# Shaping a minibinder for an S4 domain protein

The binder covers two neighbouring surfaces of the RNA-binding S4 domain-containing protein from Acidaminococcus fermentans. One is a largely nonpolar helical stretch near the N-terminus that leads into a charged loop. The other is a patch of strands and loops, where a tryptophan lies among polar and basic side chains.

Target sequence: MSIGAAPVSASFAALNDIPPREERVKEIKTTVPSLRLDVVAAAGYGVSRTRMSDEIAADKIKVNWQGAKNSSQPIKAGDIISMRGRGRVEVCEIIGQTKKGRISILLKRFI

Starting sequence of the 89-residue helical minibinder: SIYLKKFLKYLRQFHEKIKQYPDSYNEAIASFKYTVRNNLGEKGIKIAAKNLKNFLKEYSPDMSEKDAEEITKGFKEALIFFRKIILAQ

Predicted starting complex, target first:
Amino acid sequence: MSIGAAPVSASFAALNDIPPREERVKEIKTTVPSLRLDVVAAAGYGVSRTRMSDEIAADKIKVNWQGAKNSSQPIKAGDIISMRGRGRVEVCEIIGQTKKGRISILLKRFI
Amino acid sequence: SIYLKKFLKYLRQFHEKIKQYPDSYNEAIASFKYTVRNNLGEKGIKIAAKNLKNFLKEYSPDMSEKDAEEITKGFKEALIFFRKIILAQ
């Protein structure tokens, strides 16, 4: 019997049947001074903030598959950062602040 | 429901064709699922489909225009009918 919730449930089940193929996934737990794009992406890709700013200026970085606005673009949980040839960085969780006021975050790097 | 049947049809169209392009596959799946979770309005779907077509050209430059159009249509239509299913709830 099709009731209003059953088509929704079936639709989500279908989404689970199209999983990403064997991606290497690397969890990164770290602290950052702010939730700026250049800071978060540098942490996720393991490069300097200066190099990340250069990549953003060269239009090589996308946030949620749209060109990045600037290095200071605010980043939130759920955002997906991508750079061609370097994979994606998912911002999984903003965990909280440390005693020194830095921001503890959980990232996943997909290669 | 008719919306579910259409959703499944277009999801399969998208998925079966994108499977042939391994350099774009994971990004396309990630984009689809992100859009479902975060950006399922009419404008959001149009933006997501445009972004998909752009990165297909970048990541799989050997993809034919016919295949790019088929993938993008499947992606867009699947999201449209998914939205209709949610709104009909």

All structures and outcomes here are computed, and none is backed by experiment. Each mutant is compared with the parent sequence, meaning the best design so far. Residues belong to the binder unless marked as the target's.

## Leu8Ile and Asn51Glu

Q: Leu8 in helix 1 grazes target Ala14, while Asn51 in helix 3 touches target Trp65 and hydrogen-bonds to its backbone. What do Leu8Ile and Asn51Glu do?

A: Predicted affinity falls, and the parent sequence stays. Ile8 makes the same marginal contact. Glu51 still touches the tryptophan but loses the hydrogen bond, probably because glutamate lacks asparagine's donor group.

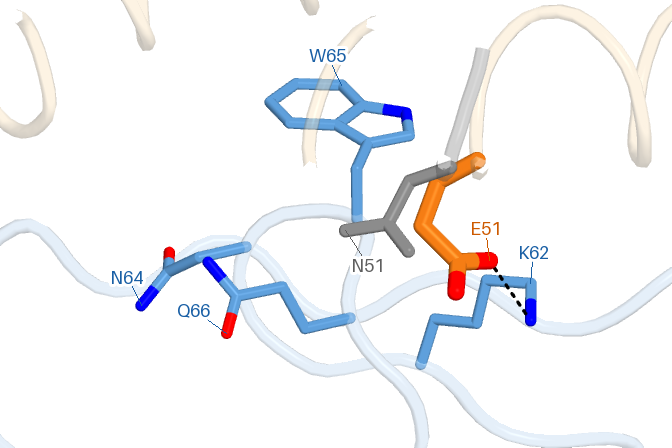
Asn51Glu beside target Asn64, Trp65 and Gln66, with the old side chain gray, the new one orange and target residues blue. Here and below, any dashes link polar atoms that lie close in one sampled model; the text follows the consensus of the predictions, so the two can differ.

## Ile29Met and Tyr34Glu

Q: In helix 2, Ile29 rests against target Ile18, while Tyr34 hydrogen-bonds to target Asn64 and lies against target Trp65. How do Ile29Met and Tyr34Glu fare?

A: The mutant underperforms badly in silico and is dropped. No reliable binding arrangement emerges. Losing the aromatic ring may be responsible, though the methionine could contribute.

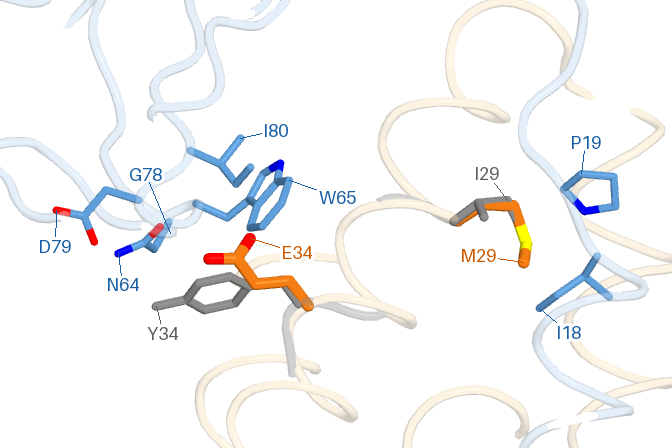
Tyr34Glu and Ile29Met laid onto the parent's pose, near target Ile18, Asn64 and Trp65.

## Glu27Tyr and Tyr34Asn

Q: Glu27 in helix 2 hydrogen-bonds to target Trp65 and forms a salt bridge with target Arg88. What if Glu27Tyr accompanies Tyr34Asn, which replaces the ring beside target Asn64?

A: The modelled interface deteriorates sharply, so neither is kept. The binder cannot be placed with confidence, plausibly because a charge pair and a broad ring contact are removed together.

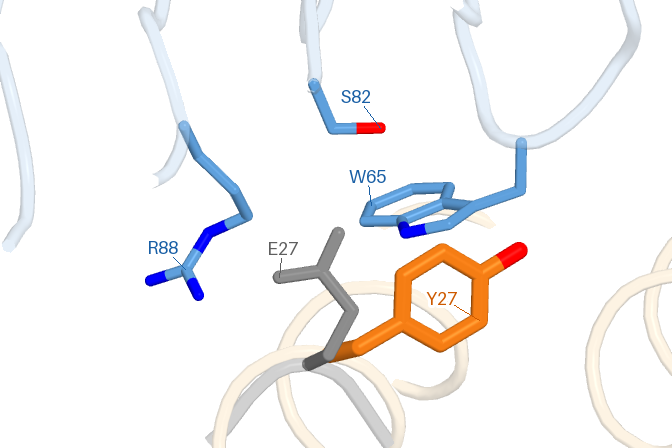
Glu27Tyr laid onto the parent's pose, near target Trp65, Ser82 and Arg88.

## Tyr34Lys

Q: What happens when Tyr34Lys alone replaces the ring lying against target Asn64 and Trp65?

A: This mutant is predicted to bind far more weakly and is discarded. Its placement is again uncertain. The single substitution points to the tyrosine itself, whose flat surface and hydroxyl a flexible, charged lysine probably cannot replace.

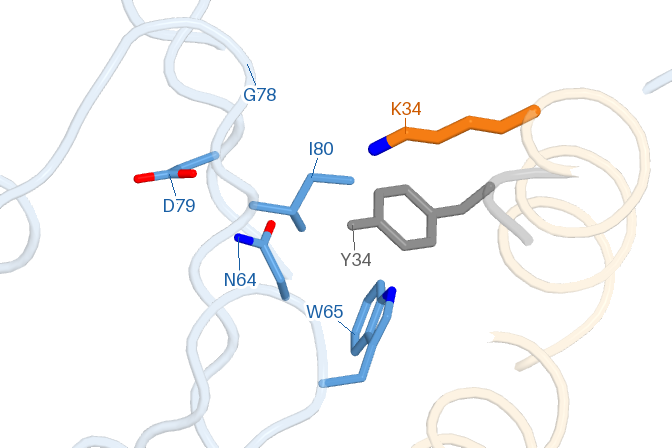
Tyr34Lys with target Asn64, Trp65 and Ile80.

## Ser1Tyr and Leu11Gln

Q: N-terminal Ser1 brushes target Ser2 and Pro7, and Leu11 in helix 1 nestles among target Ala14, Leu15 and Ile18. What follows from Ser1Tyr and Leu11Gln?

A: The pair is predicted to diminish binding and is left behind. Tyr1 finds no stable partner, and Gln11 retains only target Ile18. A polar amide probably suits this nonpolar patch poorly.

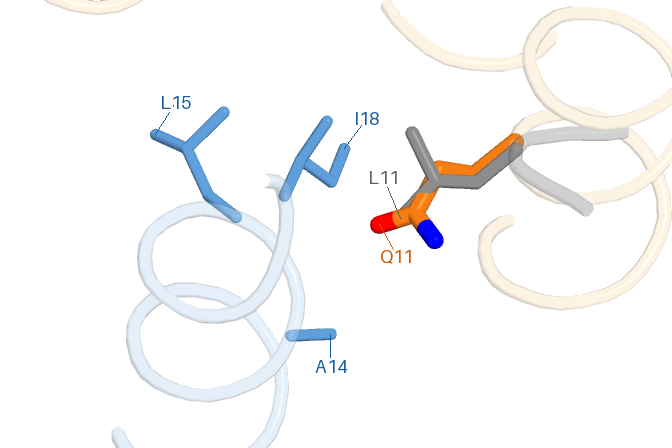
Leu11Gln with target Ala14, Leu15 and Ile18.

## Ser31Ala and Lys33Arg

Q: In helix 2, Ser31 touches target Trp65, and Lys33 hydrogen-bonds to the backbone of target Leu15 and Ile18. How do Ser31Ala and Lys33Arg fare?

A: The modelled interface improves, and this becomes the parent sequence. Ala31 keeps the tryptophan contact, while Arg33 bonds only to target Leu15. The contacts do not explain the gain, though alanine's preference for helices may help.

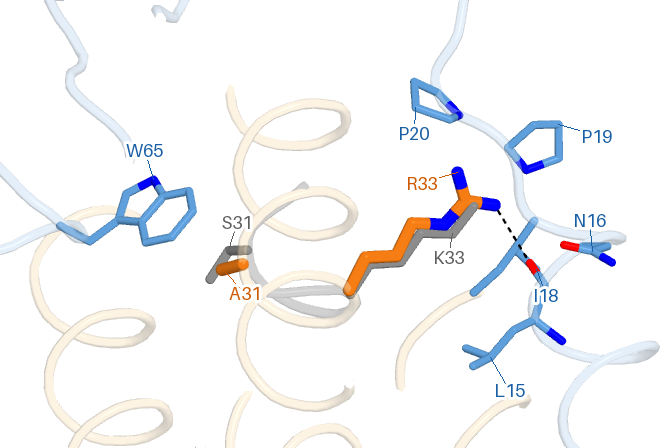
Lys33Arg and Ser31Ala with target Leu15, Ile18 and Trp65.

## Lys19Arg and Tyr34Arg

Q: Lys19 in helix 1 now skims target Arg21, and Tyr34 contacts target Asn64, Trp65 and Ile80. What do Lys19Arg and Tyr34Arg do?

A: Predicted affinity falls steeply, and both are dropped. The complex has no dependable geometry. Given the result with Tyr34Lys, losing the tyrosine is the likelier cause.

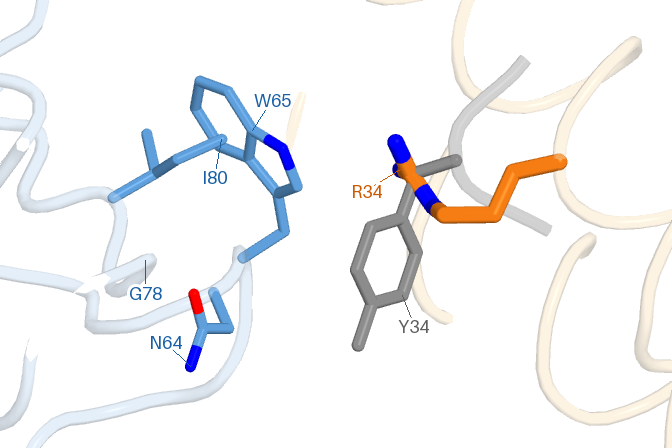
Tyr34Arg with target Asn64, Trp65 and Ile80.

## His15Val

Q: His15 in helix 1 leans on target Ile18. What is the effect of His15Val?

A: Predicted affinity is essentially unchanged, so the parent sequence keeps histidine. Val15 touches the same isoleucine, and gains and losses elsewhere may cancel out.

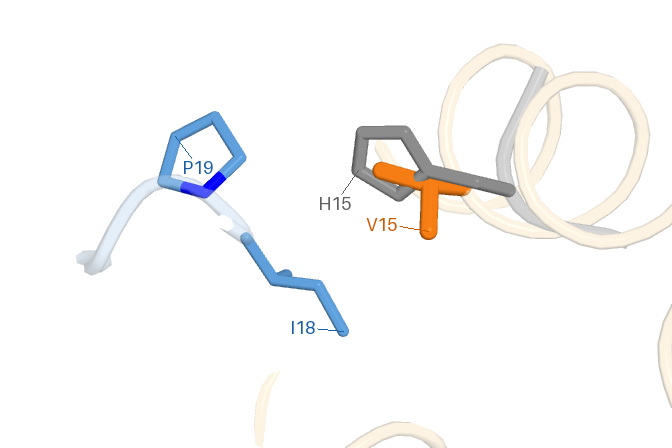
His15Val with target Ile18 and Pro19.

## Glu27Asp

Q: Glu27 hydrogen-bonds to target Trp65 and pairs with target Arg88. What happens when Glu27Asp shortens it?

A: The mutant is predicted to bind more tightly and becomes the parent sequence. Asp27 keeps the salt bridge and bonds to the tryptophan through its own backbone. Phe55 also reaches target Lys62, and Tyr59 bonds to the backbone of target Arg84. The shorter acid may let helix 3 settle closer.

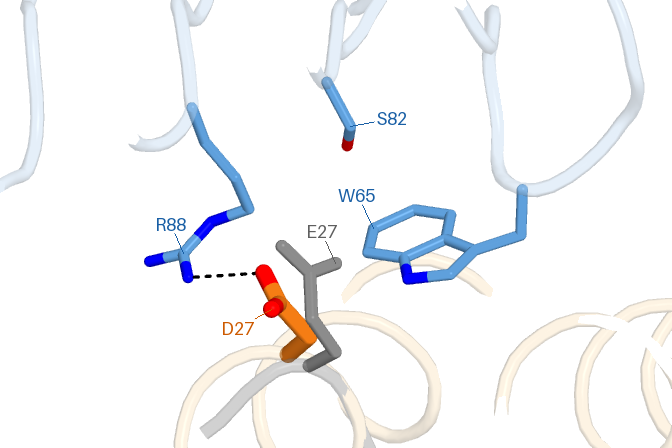
Glu27Asp with target Trp65, Ser82 and Arg88.

## Phe55Leu and Tyr59Asn

Q: In helix 3, Phe55 lies against target Lys62 and Trp65, and Tyr59 against target Arg84. What comes of Phe55Leu with Tyr59Asn?

A: The modelled interface deteriorates greatly, and the parent sequence stands. Leu55 retains only the tryptophan, and Asn59 makes no lasting contact. The smaller side chains probably lack the reach of the rings, though their separate effects are unknown.

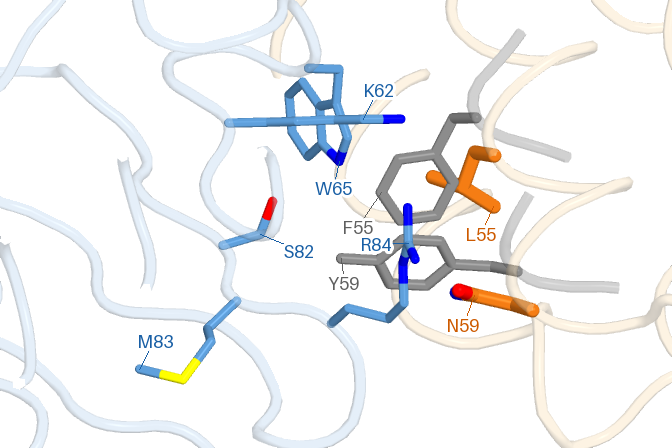
Phe55Leu and Tyr59Asn with target Lys62, Trp65 and Arg84.

## Phe32Leu and Phe82Leu

Q: Phe32 in helix 2 meets target Leu15, and Phe82 in helix 4 covers target Ser11, Phe12 and Leu15. What comes of Phe32Leu with Phe82Leu?

A: The mutant outperforms the parent sequence in silico and replaces it. Leu32 holds its contact, Leu82 only grazes the target, and Val36 gains target Phe12. Less bulk may let the target helix fit more comfortably, but neither substitution can be credited alone.

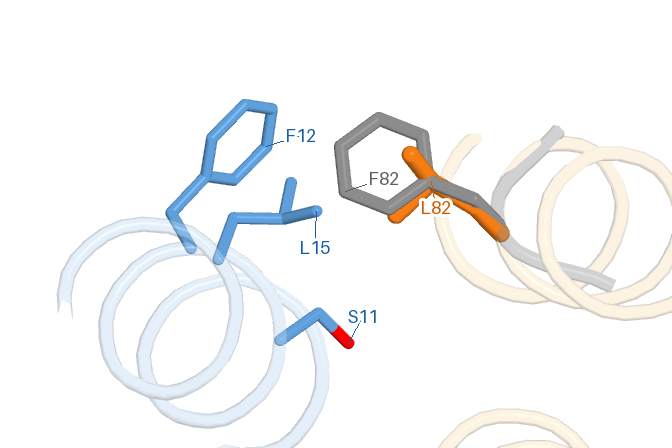
Phe82Leu with target Ser11, Phe12 and Leu15.

## Tyr3His

Q: Tyr3 in helix 1 has no consistent partner on the target. What does Tyr3His do?

A: The mutant performs about equally in silico and is not adopted. His3 also lacks a partner, which probably explains the indifference.

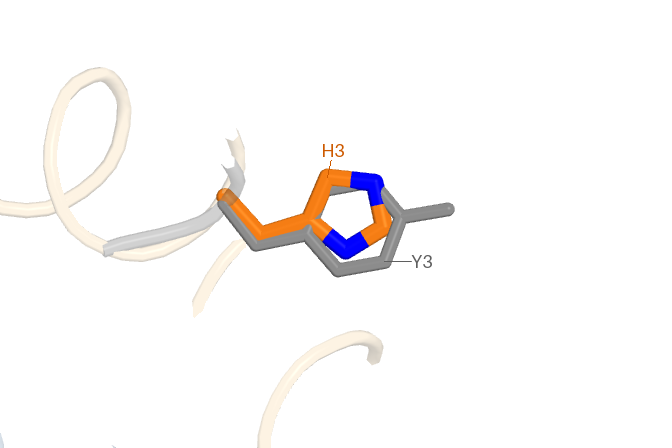
Tyr3His, with no target residue near enough to draw.

## Asn26Asp and Leu32Phe

Q: In helix 2, Asn26 touches target Pro20 and bonds to the backbone of target Arg21, while Leu32 meets target Leu15. How do Asn26Asp and Leu32Phe fare?

A: They are predicted to diminish binding severely and are rejected. Asp26 keeps the hydrogen bond but puts a negative charge near target Glu23, and Phe32 still meets the leucine. Repulsion is a plausible cause, as is the restored bulk.

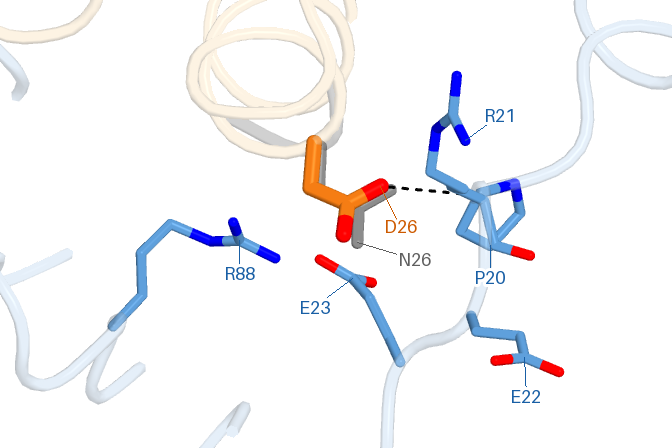
Asn26Asp with target Pro20, Arg21 and Glu23.

## His15Val in the current parent sequence

Q: His15 still touches target Ile18, but the parent sequence has since acquired Asp27, Leu32 and Leu82. What does His15Val do here?

A: Predicted affinity rises, and valine is carried forward. Ile29 joins Val15 against target Ile18, while Tyr59 gains a hydrogen bond to the backbone of target Ser82. Since this substitution is neutral in the earlier background, the benefit may depend on how the whole binder sits.

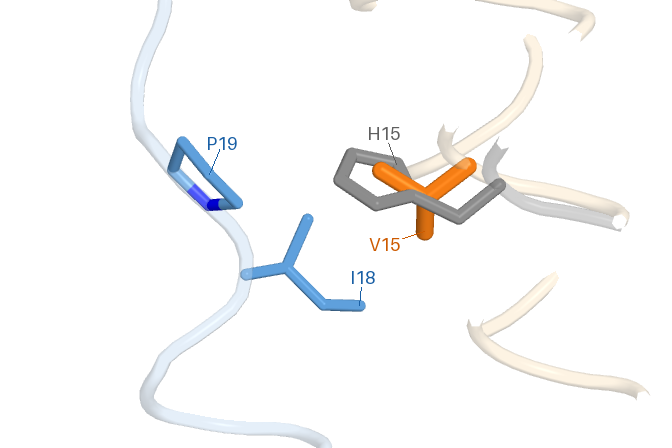
His15Val beside target Ile18 and Pro19.

## Val36Ala and Gly41Ser

Q: Val36 in helix 2 sits against target Phe12 and Leu15, while Gly41, in a loop, makes no regular target contact. What follows from Val36Ala and Gly41Ser?

A: The mutant is predicted to bind much more weakly and is set aside. Ala36 scarcely reaches either partner, and Ser41 gains none. Trimming the valine probably leaves a gap in the nonpolar packing.

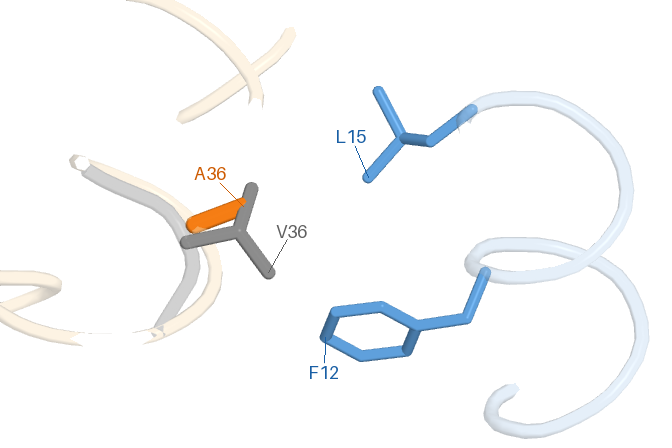
Val36Ala with target Phe12 and Leu15.

## Ala30Arg

Q: Ala30 in helix 2 is tucked against target Trp65 and Arg88. What is the effect of Ala30Arg?

A: Predicted affinity holds roughly steady, and alanine stays. Arg30 forms a salt bridge with target Glu23 and touches target Trp65 and Ile80. It also approaches the positive target Arg88, which may offset those gains.

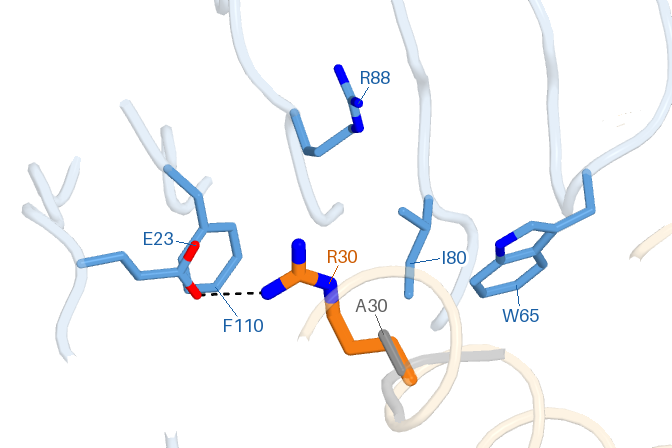
Ala30Arg with target Glu23, Trp65, Ile80 and Arg88.

## Val36Ala

Q: With Gly41 left in place, what does Val36Ala do at the contact with target Phe12 and Leu15?

A: The mutant underperforms heavily in silico and is not kept. Ala36 again makes only glancing contact. This substitution alone suffices for a large loss, probably because valine's branches fill space that alanine cannot.

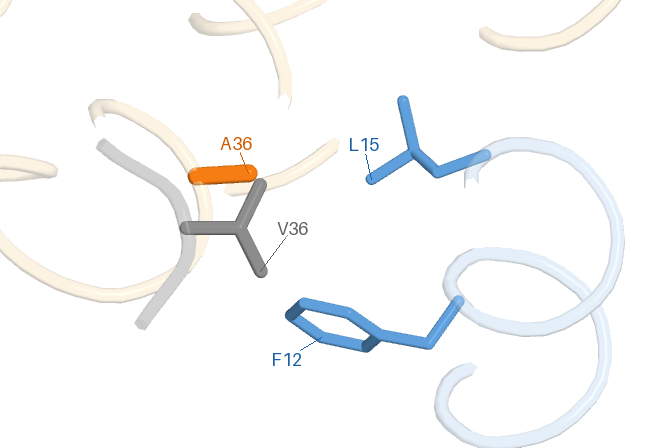
Val36Ala beside target Phe12 and Leu15.

## The resulting design

The best design carries His15Val, Glu27Asp, Ser31Ala, Phe32Leu, Lys33Arg and Phe82Leu. It far outperforms the starting design in silico, and its interface is predicted with confidence.

Final sequence: SIYLKKFLKYLRQFVEKIKQYPDSYNDAIAALRYTVRNNLGEKGIKIAAKNLKNFLKEYSPDMSEKDAEEITKGFKEALIFLRKIILAQ

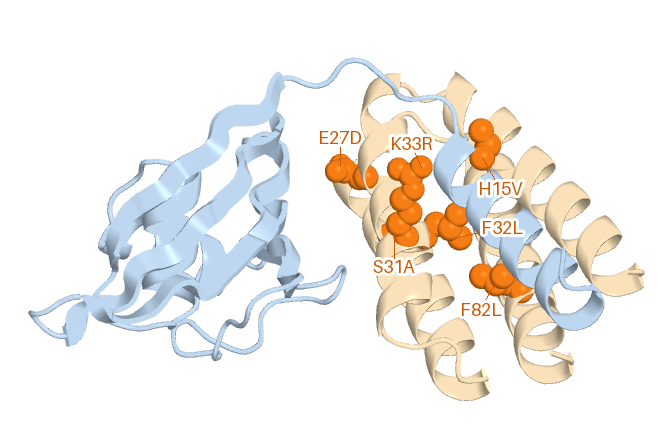
The whole final complex, with the target pale blue, the binder pale orange and side chains that differ from the start as orange spheres.

## What this target wants from a binder

Around target Trp65, the predictions favor aromatic side chains. Tyr34 is the clearest case, since every mutant replacing it fares far worse, although no other ring is tested there. Phe55 and Tyr59 extend the contact toward target Lys62 and Arg84. Nearby, a short acid at position 27 suits target Arg88, and alanines fit at positions 30 and 31.

Along the target's helical stretch and adjoining Ile18, the predictions favor nonpolar side chains of moderate size: Leu11, Val36, the jointly introduced Leu32 and Leu82, and, in this background, Val15. Arg33, introduced together with Ala31, supplies a hydrogen bond to the target backbone, and neutral Asn26 bonds to target Glu23.

The predictions argue most directly against replacing Tyr34 with a charged or small polar residue and against shrinking Val36. Paired substitutions also caution against removing both Phe55 and Tyr59, making position 11 polar, or placing an acid at position 26.